An aspartate in a loop of peptidase inhibitor I78, from Alphaproteobacteria, stood out as a charged residue in a largely nonpolar binding site. A 117-residue nanobody directed at this site was varied in successive trials, each made from and compared with the best design so far, called the current lead. All structures and binding effects described here were computed, and none was measured.

Target sequence: MRILTLGLMAVPLAACATTPAPDTPADQPPPMAGACNADAAQSHVGSTVSAAIGATIQKESGARSLRWGPPNSAWTMDYREDRVNVRYDDEMKITEITCG

Starting nanobody: EVQLVESGGGLVQPGGSLRLSCVGSGRTFSDFLLGWYRQAPGQEPEFLARIYIDGRTKYADSVKGRFTISRDLAKSTVYLQMDYLKPEDTAVYYCNAMHPDLVEPAWGQGTQVTVSS

Predicted complex (target, then binder):
């Protein structure tokens, strides 16, 4: 139960639209487990940071881990194909969701 | 994990000053972004001030020139000096800490500031 105080009542519901994928060939190998697809989670840009939204982004992207990026903070420059990166601003709004 | 405890709130007359303090425990503040927010009843929280890891500061337009954020890393403390207080500054003031390792930003319990004659 760590959530908490933020309670940021962010209870936006909402969103209905998933971004359509580009062409999908009829027979592709399944993606590797834990591979990150940031495009699948872009609907959360603009949402308020919370543990719940972070968990949703990780699930939708398929990533095995999530790394938060507070404003003006640095990350290591390593690349991890199974990690989703989520930046947010001082208003606690998500500004960018990427893989790496 | 980090815990934050605010203090220094109270009742003050318009034009007066207060200094809020926020003491952190559990981890040192040296790699945290530290900030202050406030929330009046029935309203969304409002960002007031941030002090970044390198010591640079940022202020909301509503408080720029009146409020000053500072920190004392040796004491694990962040401060908000509030001058020229107005009735519309009445709110609960929250200390906030951000770090990539936190599942979400950390908040204190809040300290009430009431500006009234």
């Amino acid at each position: 139960m760590r959530i908490l105080t933020l309670g940021l009542m962010a209870v936006p519901l909402a969103a209905c639209a998933t971004t359509p994928a580009p062409d999908t060939p009829a027979d592709q190998p399944p993606p590797m487990a834990g591979a990150c697809n940031a495009d699948a989670a872009q609907s959360h840009v603009g949402s308020t940071v919370s543990a719940a939204i972070g968990a949703t982004i990780q699930k939708e992207s398929g990533a095995r881990s999530l790394r938060w990026g507070p404003p003006n903070s640095a990350w290591t420059m390593d690349y991890r194909e199974d990690r989703v990166n989520v930046r947010y601003d001082d208003e606690m709004k998500i500004t960018e969701i990427t893989c790496g | 994990e980090v815990q934050l405890v605010e203090s220094g709130g109270g009742l003050v007359q318009p034009g007066g000053s207060l200094r809020l303090s926020c003491v952190g425990s559990g981890r040192t503040f040296s790699d945290f972004l530290l900030g202050w927010y406030r929330q009046a009843p029935g309203q969304e929280p409002e960002f007031l001030a941030r002090i970044y890891i390198d010591g640079r500061t940022k202020y909301a337009d509503s408080v720029k020139g009146r409020f000053t954020i500072s920190r004392d890393l040796a004491k694990s403390t962040v401060y908000l000096q509030m001058d020229y207080l107005k009735p519309e500054d009445t709110a609960v003031y929250y200390c906030n800490a951000m770090h990539p390792d936190l599942v979400e930003p950390a908040w204190g319990q809040g300290t009430q500031v009431t500006v009234s004659s």

Residues were numbered sequentially along each chain, not by an antibody scheme. In the starting model, the aspartate, target D90, formed salt bridges with binder R50 and K58 and hydrogen bonds with binder Y37 and Y52. The binder's CDR3 loop lay across target V49, S50, A51, W68, P70, P71, Y88 and M92.

The first trial, R50K/Y52N/H99L/P105Y, was predicted to diminish binding sharply. Binder R50 and Y52 had both held target D90, H99 had grazed target P70, and P105 had rested on target V49, Y88 and M92. The variant could not be placed reliably. Shortening both D90 partners may have been responsible, but no replacement was tested alone.

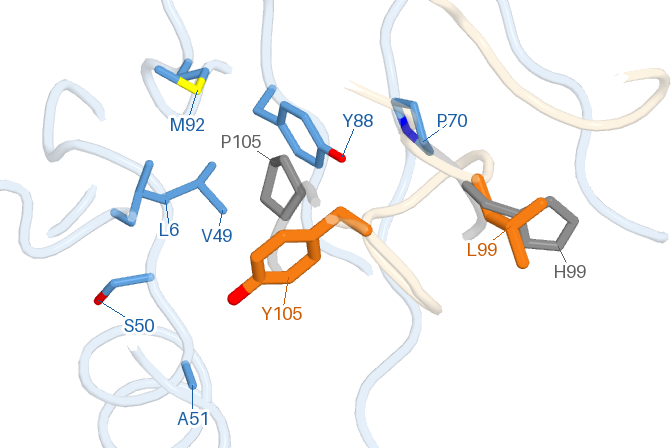
P105Y and H99L overlaid on the earlier pose near target V49, P70, Y88 and M92, with old side chains gray, new ones orange and target residues blue. The close-ups each come from a single predicted structure, whose polar contacts are dashed; the text goes by what most predictions agree on, which may be fewer bonds.

With R56S/P100M/D101T, predicted binding was improved. In CDR3, P100 had lain against target P70, whereas the longer, flexible methionine reached target R67 and W75, a plausible source of the gain. S56 gave up the arginine's faint contact with target N72, and position 101 made no lasting contact before or after. This variant became the current lead.

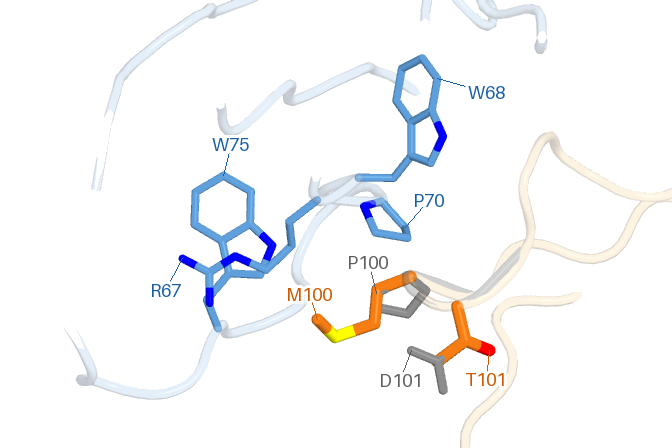
P100M and D101T with target R67, W68, P70 and W75.

L102Y/V103P was expected to hurt considerably. V103 had packed against target A51 and made a backbone hydrogen bond to target W68; proline, which has no backbone NH, only packed against W68. Y102 skimmed W68 much as leucine had, and binder R50 lost its packing on target D90. The pair seemed to surrender contacts with little in return.

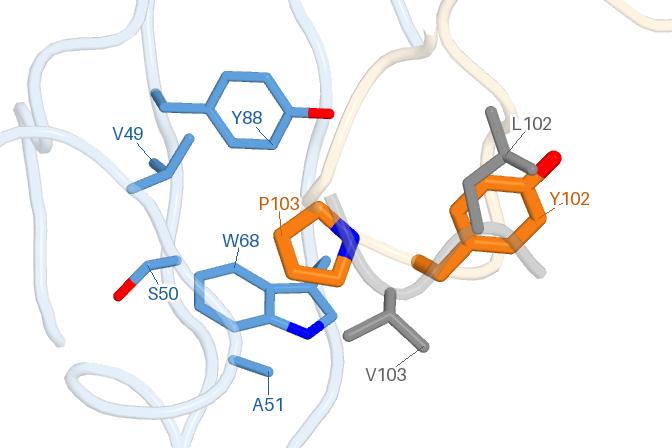
V103P and L102Y near target V49, A51, W68 and Y88, with the old binder overlaid on the new pose.

Predicted binding was essentially unchanged by L33N/L34M/E104D/P105F. F105 covered the same target residues as proline, but the shorter D104 lost the glutamate's contacts with target S50 and A51. N33 left target P70 and only brushed P71, while position 34 stayed out of contact. Gains elsewhere, including a backbone hydrogen bond from binder L102 to target Y88, may have offset the losses. The current lead was retained.

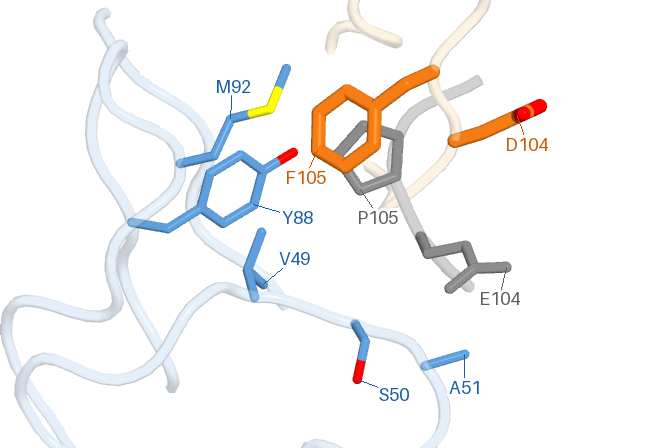
P105F and E104D with target V49, S50, A51, Y88 and M92.

L33R/M100P/E104D greatly reduced predicted binding and left no dependable model of the complex. It put a charge where L33 had met the nonpolar rings of target P70 and P71, removed the methionine that reached target R67 and W75, and shortened E104 beside target A51. Any of these could have contributed.

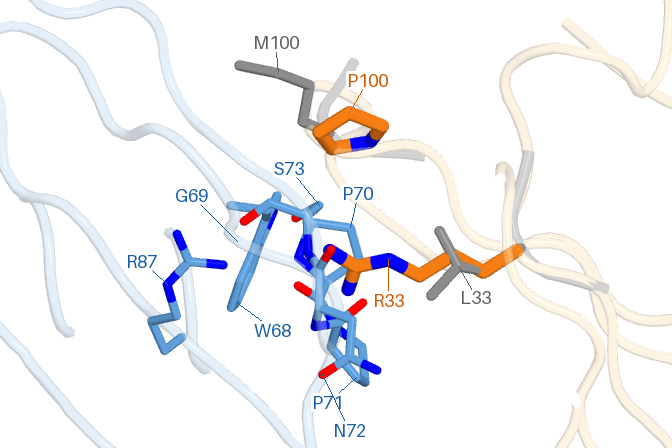
M100P and L33R overlaid on the earlier pose near target W68, P70, P71 and N72.

Y52K/K58R/M98W/L102F was predicted to diminish binding severely. Y52 and K58 had both bonded to target D90, M98 had fitted against target P70, P71 and Y88, and L102 had grazed target W68. With the variant's position uncertain, the loss of the tyrosine ring and crowding by tryptophan were only candidate explanations.

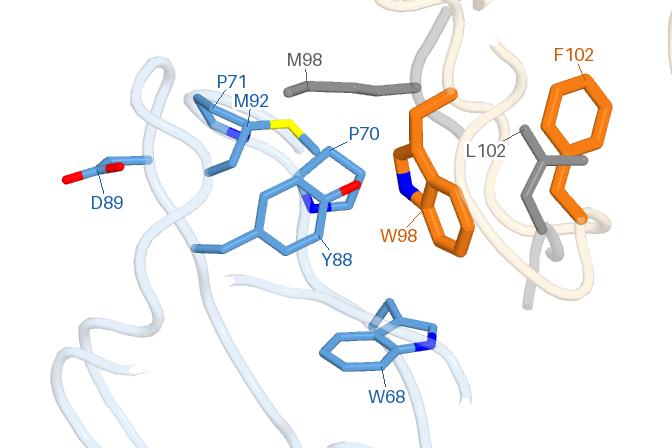
M98W and L102F overlaid on the earlier pose near target W68, P70, P71 and Y88.

A large drop in predicted binding followed M98R/M100P/V103P/E104D, and no reliable pose emerged. All four original residues had contacted the target, along a surface running from S50 and A51 to P71 and W75. Two added prolines may have constrained CDR3 unfavorably, and arginine brought charge to a mostly nonpolar patch.

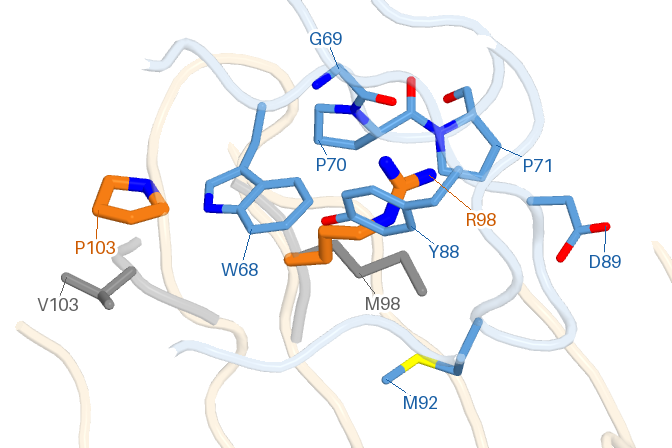
M98R and V103P overlaid on the earlier pose near target W68, P70, P71 and Y88.

Y52P/L102M/E104D was expected to hurt badly, and its placement was likewise unresolved. Proline could supply neither the hydroxyl that Y52 had offered target D90 nor the broad ring it had laid on target P71 and N72. That loss seemed likelier to matter than changing the peripheral L102 or shortening E104, since E104D had appeared in a neutral variant.

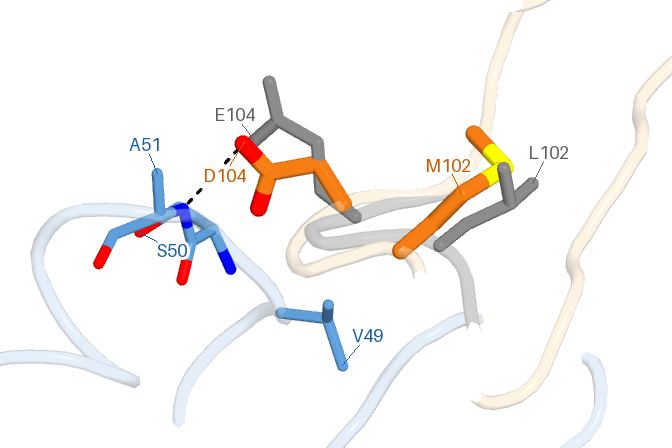
E104D and L102M with target V49, S50 and A51.

For L33I/R50E, predicted binding was strongly reduced, again without a trustworthy pose. Isoleucine kept the nonpolar character of the residue facing target P70 and P71. Glutamate, however, reversed the charge of a salt-bridge partner of target D90, making repulsion between the carboxylates the more probable cause.

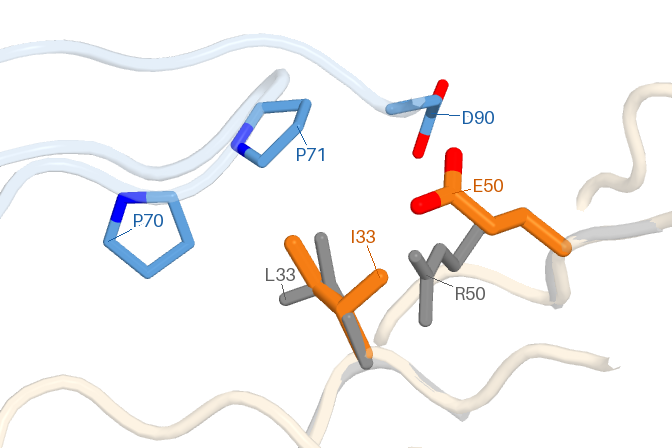
L33I and R50E overlaid on the earlier pose near target P70, P71 and D90.

K58N/H99M/L102I was predicted to diminish binding markedly. N58 still hydrogen-bonded to target D90, but a neutral amide could not preserve the lysine's salt bridge. Positions 99 and 102 remained marginal, near target P70 and W68. Binder M100 traded target R67 for S73, and binder V103 and E104 lost packing on target A51 and S50, so the cost may have extended beyond the missing charge.

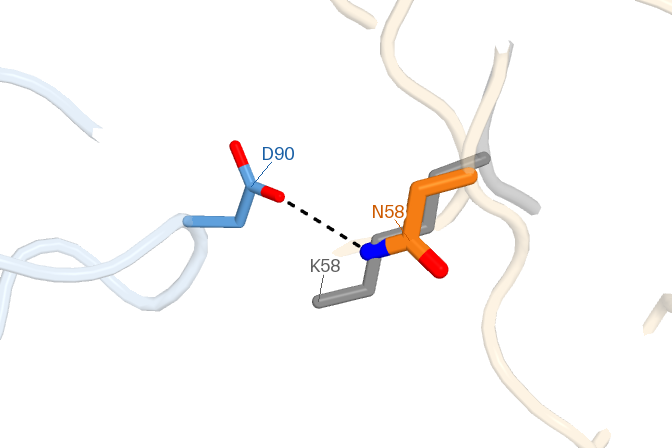
K58N with target D90.

T101R/L102Y/V103P/P105F was predicted to boost binding. Y102 now packed on target W68 and made a backbone hydrogen bond to target Y88. P103 gave up the valine's contacts with target A51 and the W68 hydrogen bond, but nestled among target V49, S50, W68 and Y88. F105 kept the proline's partners, and R101 lightly touched target W68, P70 and Y88, where threonine had made no stable contact. Binder S56 also gained a hydrogen bond to target N72, while M100 left target R67.

Because L102Y/V103P alone had been unfavorable on the same lead, T101R, P105F or both apparently allowed that pair to seat properly. All four replacements passed into the current lead.

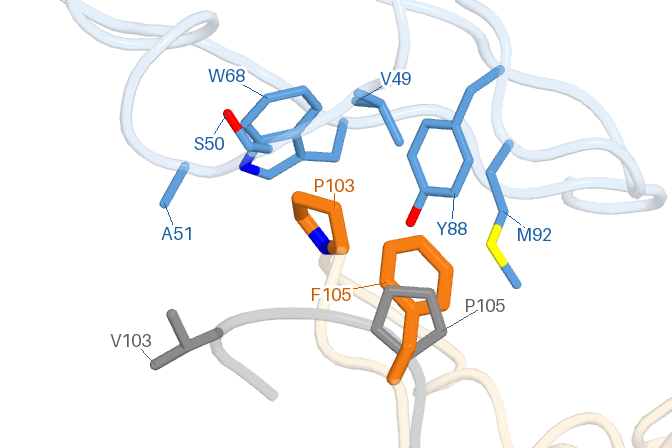
V103P and P105F near target V49, S50, W68, Y88 and M92, with the old binder overlaid on the new pose.

R101K/F105Y greatly reduced predicted binding. Y105 gained a hydrogen bond to the backbone of target V49 but stopped packing on V49 and Y88, keeping only M92. K101 lost the arginine's light touch on target Y88, and the bond from binder S56 to target N72 disappeared. Although both replacements were conservative, a hydroxyl may have suited this nonpolar patch poorly.

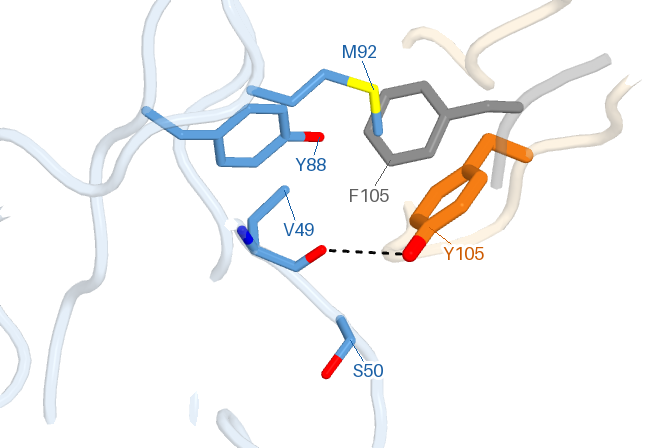
F105Y with target V49, S50, Y88 and M92.

Y52R/M98R/M100P/Y102L was expected to hurt. The binder shifted, R52 kept none of the tyrosine's contacts, and L102 lost the packing on target W68 and the bond to target Y88. Position 100 remained peripheral. R98 formed a new salt bridge with target D90, but binder Y37, F47 and R50 lost their earlier interactions with it. The added charge apparently could not make up for the disrupted arrangement.

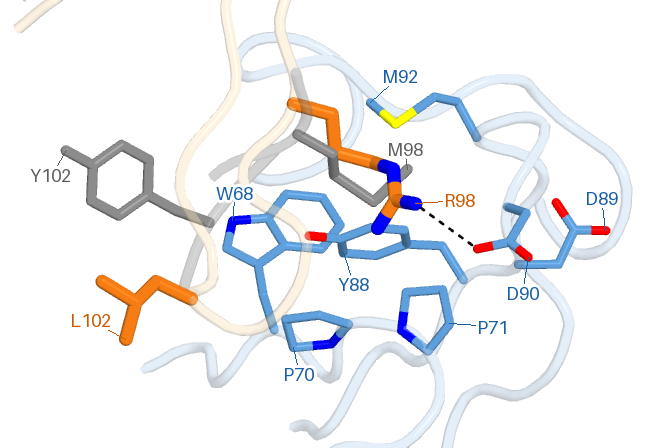
M98R and Y102L with target W68, P71, Y88, D90 and M92.

Predicted binding was improved by L33N/L34M, which was carried into the current lead. By this stage L33 only grazed target P70 and P71; N33 grazed P71 alone, and neither residue at position 34 held a contact. Binder D54 gained a hydrogen bond to target N72, although Y52 lost packing on target D90, and M98 and F105 on target Y88. The contacts did not clearly explain the gain. The same pair had been part of a neutral variant of an earlier lead.

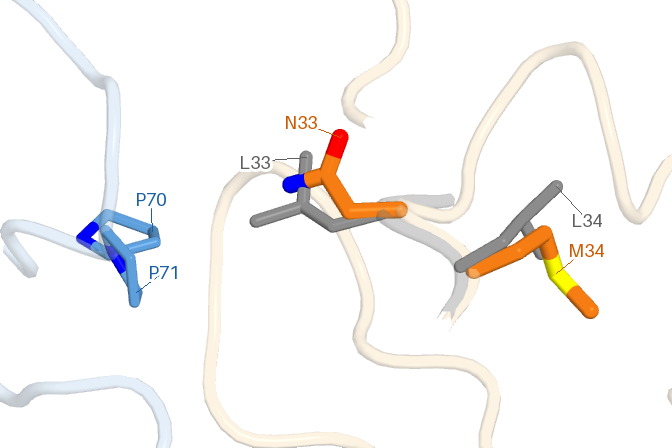
L33N and L34M with target P70 and P71.

With H99N/Y102L/P103A, predicted binding fell steeply. Position 99 stayed marginal, but L102 lost the tyrosine's hold on target W68 and Y88, and A103 met target W68 and P70 while abandoning V49, S50 and Y88. The binder moved, and its Y37 switched from target D90 to E91. The rings at 102 and 103 may therefore have helped to position the whole interface.

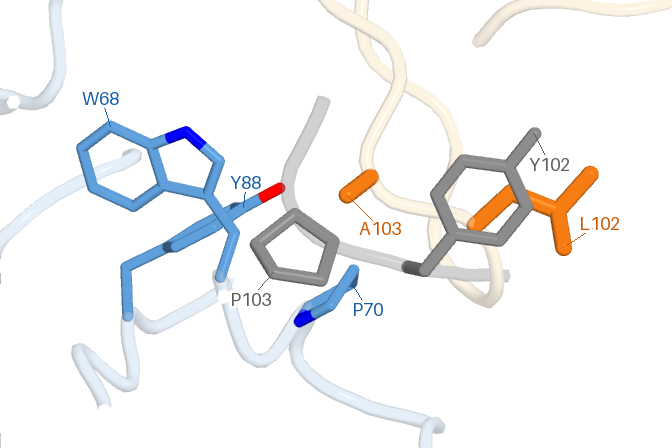
P103A and Y102L near target W68, P70 and Y88, with the old binder overlaid on the new pose.

S56H/R101S/P103K was expected to hurt substantially, and the variant had no well-defined pose. It replaced the serine bonded to target N72, removed the arginine bordering target W68, P70 and Y88, and put a flexible, charged chain where P103 had fitted between target V49 and the aromatic rings. Their separate effects could not be resolved.

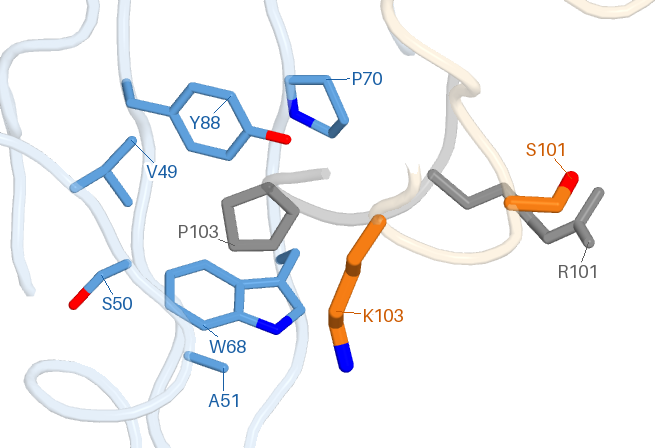
P103K and R101S overlaid on the earlier pose near target V49, W68, P70 and Y88.

S56G/Y102L/P103Y was predicted to diminish binding by a wide margin. Y103 kept the proline's partners and added packing and a hydrogen bond at target A51. However, L102 again lost its grip on target W68 and Y88, G56 and binder D54 no longer bonded to target N72, and binder F105 exchanged target V49 for Y88. These losses presumably outweighed the richer contacts at 103.

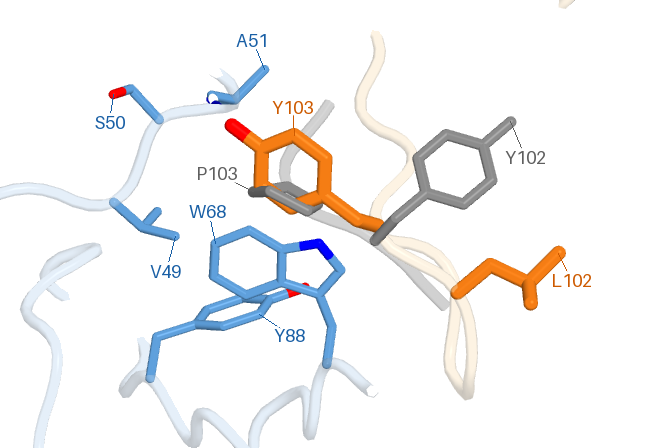
P103Y and Y102L with target V49, S50, A51, W68 and Y88.

Y52K/S56G reduced predicted binding heavily. Neither new residue engaged the target, whereas Y52 had contacted target P71, N72 and D90, and S56 had bonded to N72. The binder shifted, and its R50 lost the salt bridge with target D90. As with arginine earlier, a positive charge at 52 appeared to be no substitute for the tyrosine's ring and hydroxyl.

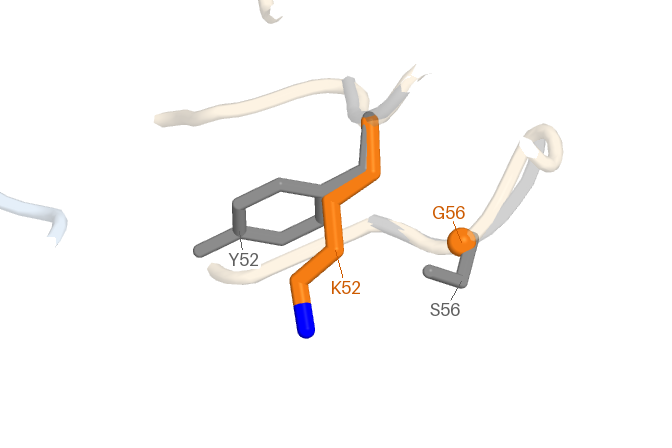
Y52K and S56G, with the old binder overlaid on the new pose and no target residue near enough to be drawn.

The best design overall carried L33N/L34M/R56S/P100M/D101R/L102Y/V103P/P105F relative to the start. Its predicted binding was greatly improved, and its interface was modelled with confidence.

Final nanobody: EVQLVESGGGLVQPGGSLRLSCVGSGRTFSDFNMGWYRQAPGQEPEFLARIYIDGSTKYADSVKGRFTISRDLAKSTVYLQMDYLKPEDTAVYYCNAMHMRYPEFAWGQGTQVTVSS

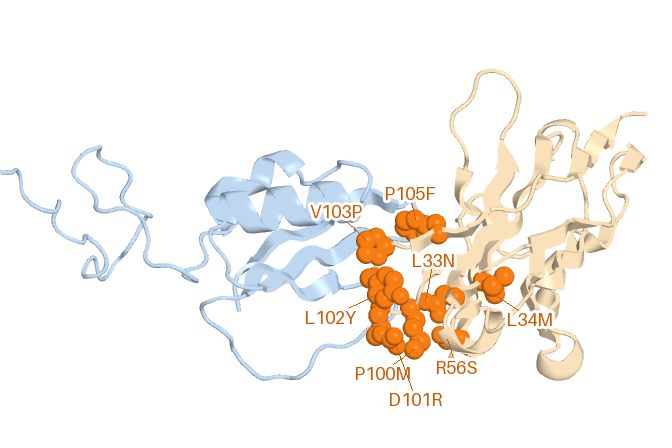
The final complex, with the target pale blue, the binder pale orange and side chains that differ from the start shown as orange spheres.

The predictions favored a binder that surrounded target D90 with positive charges at R50 and K58, hydrogen bonds from Y37 and Y52, and packing from F47. Beside these, small polar residues, binder D54 and S56, suited target N72. The rest of the site favored nonpolar packing: binder M98 on target P71 and M92, Y102 on W68, P103 among V49, S50, W68 and Y88, and F105 and W107 on M92, with F105 also covering V49. The rings at 102 and 103 were favored in the company of R101 and F105.

Predicted binding was reduced in every variant that replaced R50, Y52, K58 or M98, returned Y102 to leucine, replaced P103 or put tyrosine at 105. Those changes were always accompanied by others, so their individual costs remained uncertain. Overall, the predictions favored preserving the D90 network and the fit of CDR3 over adding isolated charges or hydrogen bonds.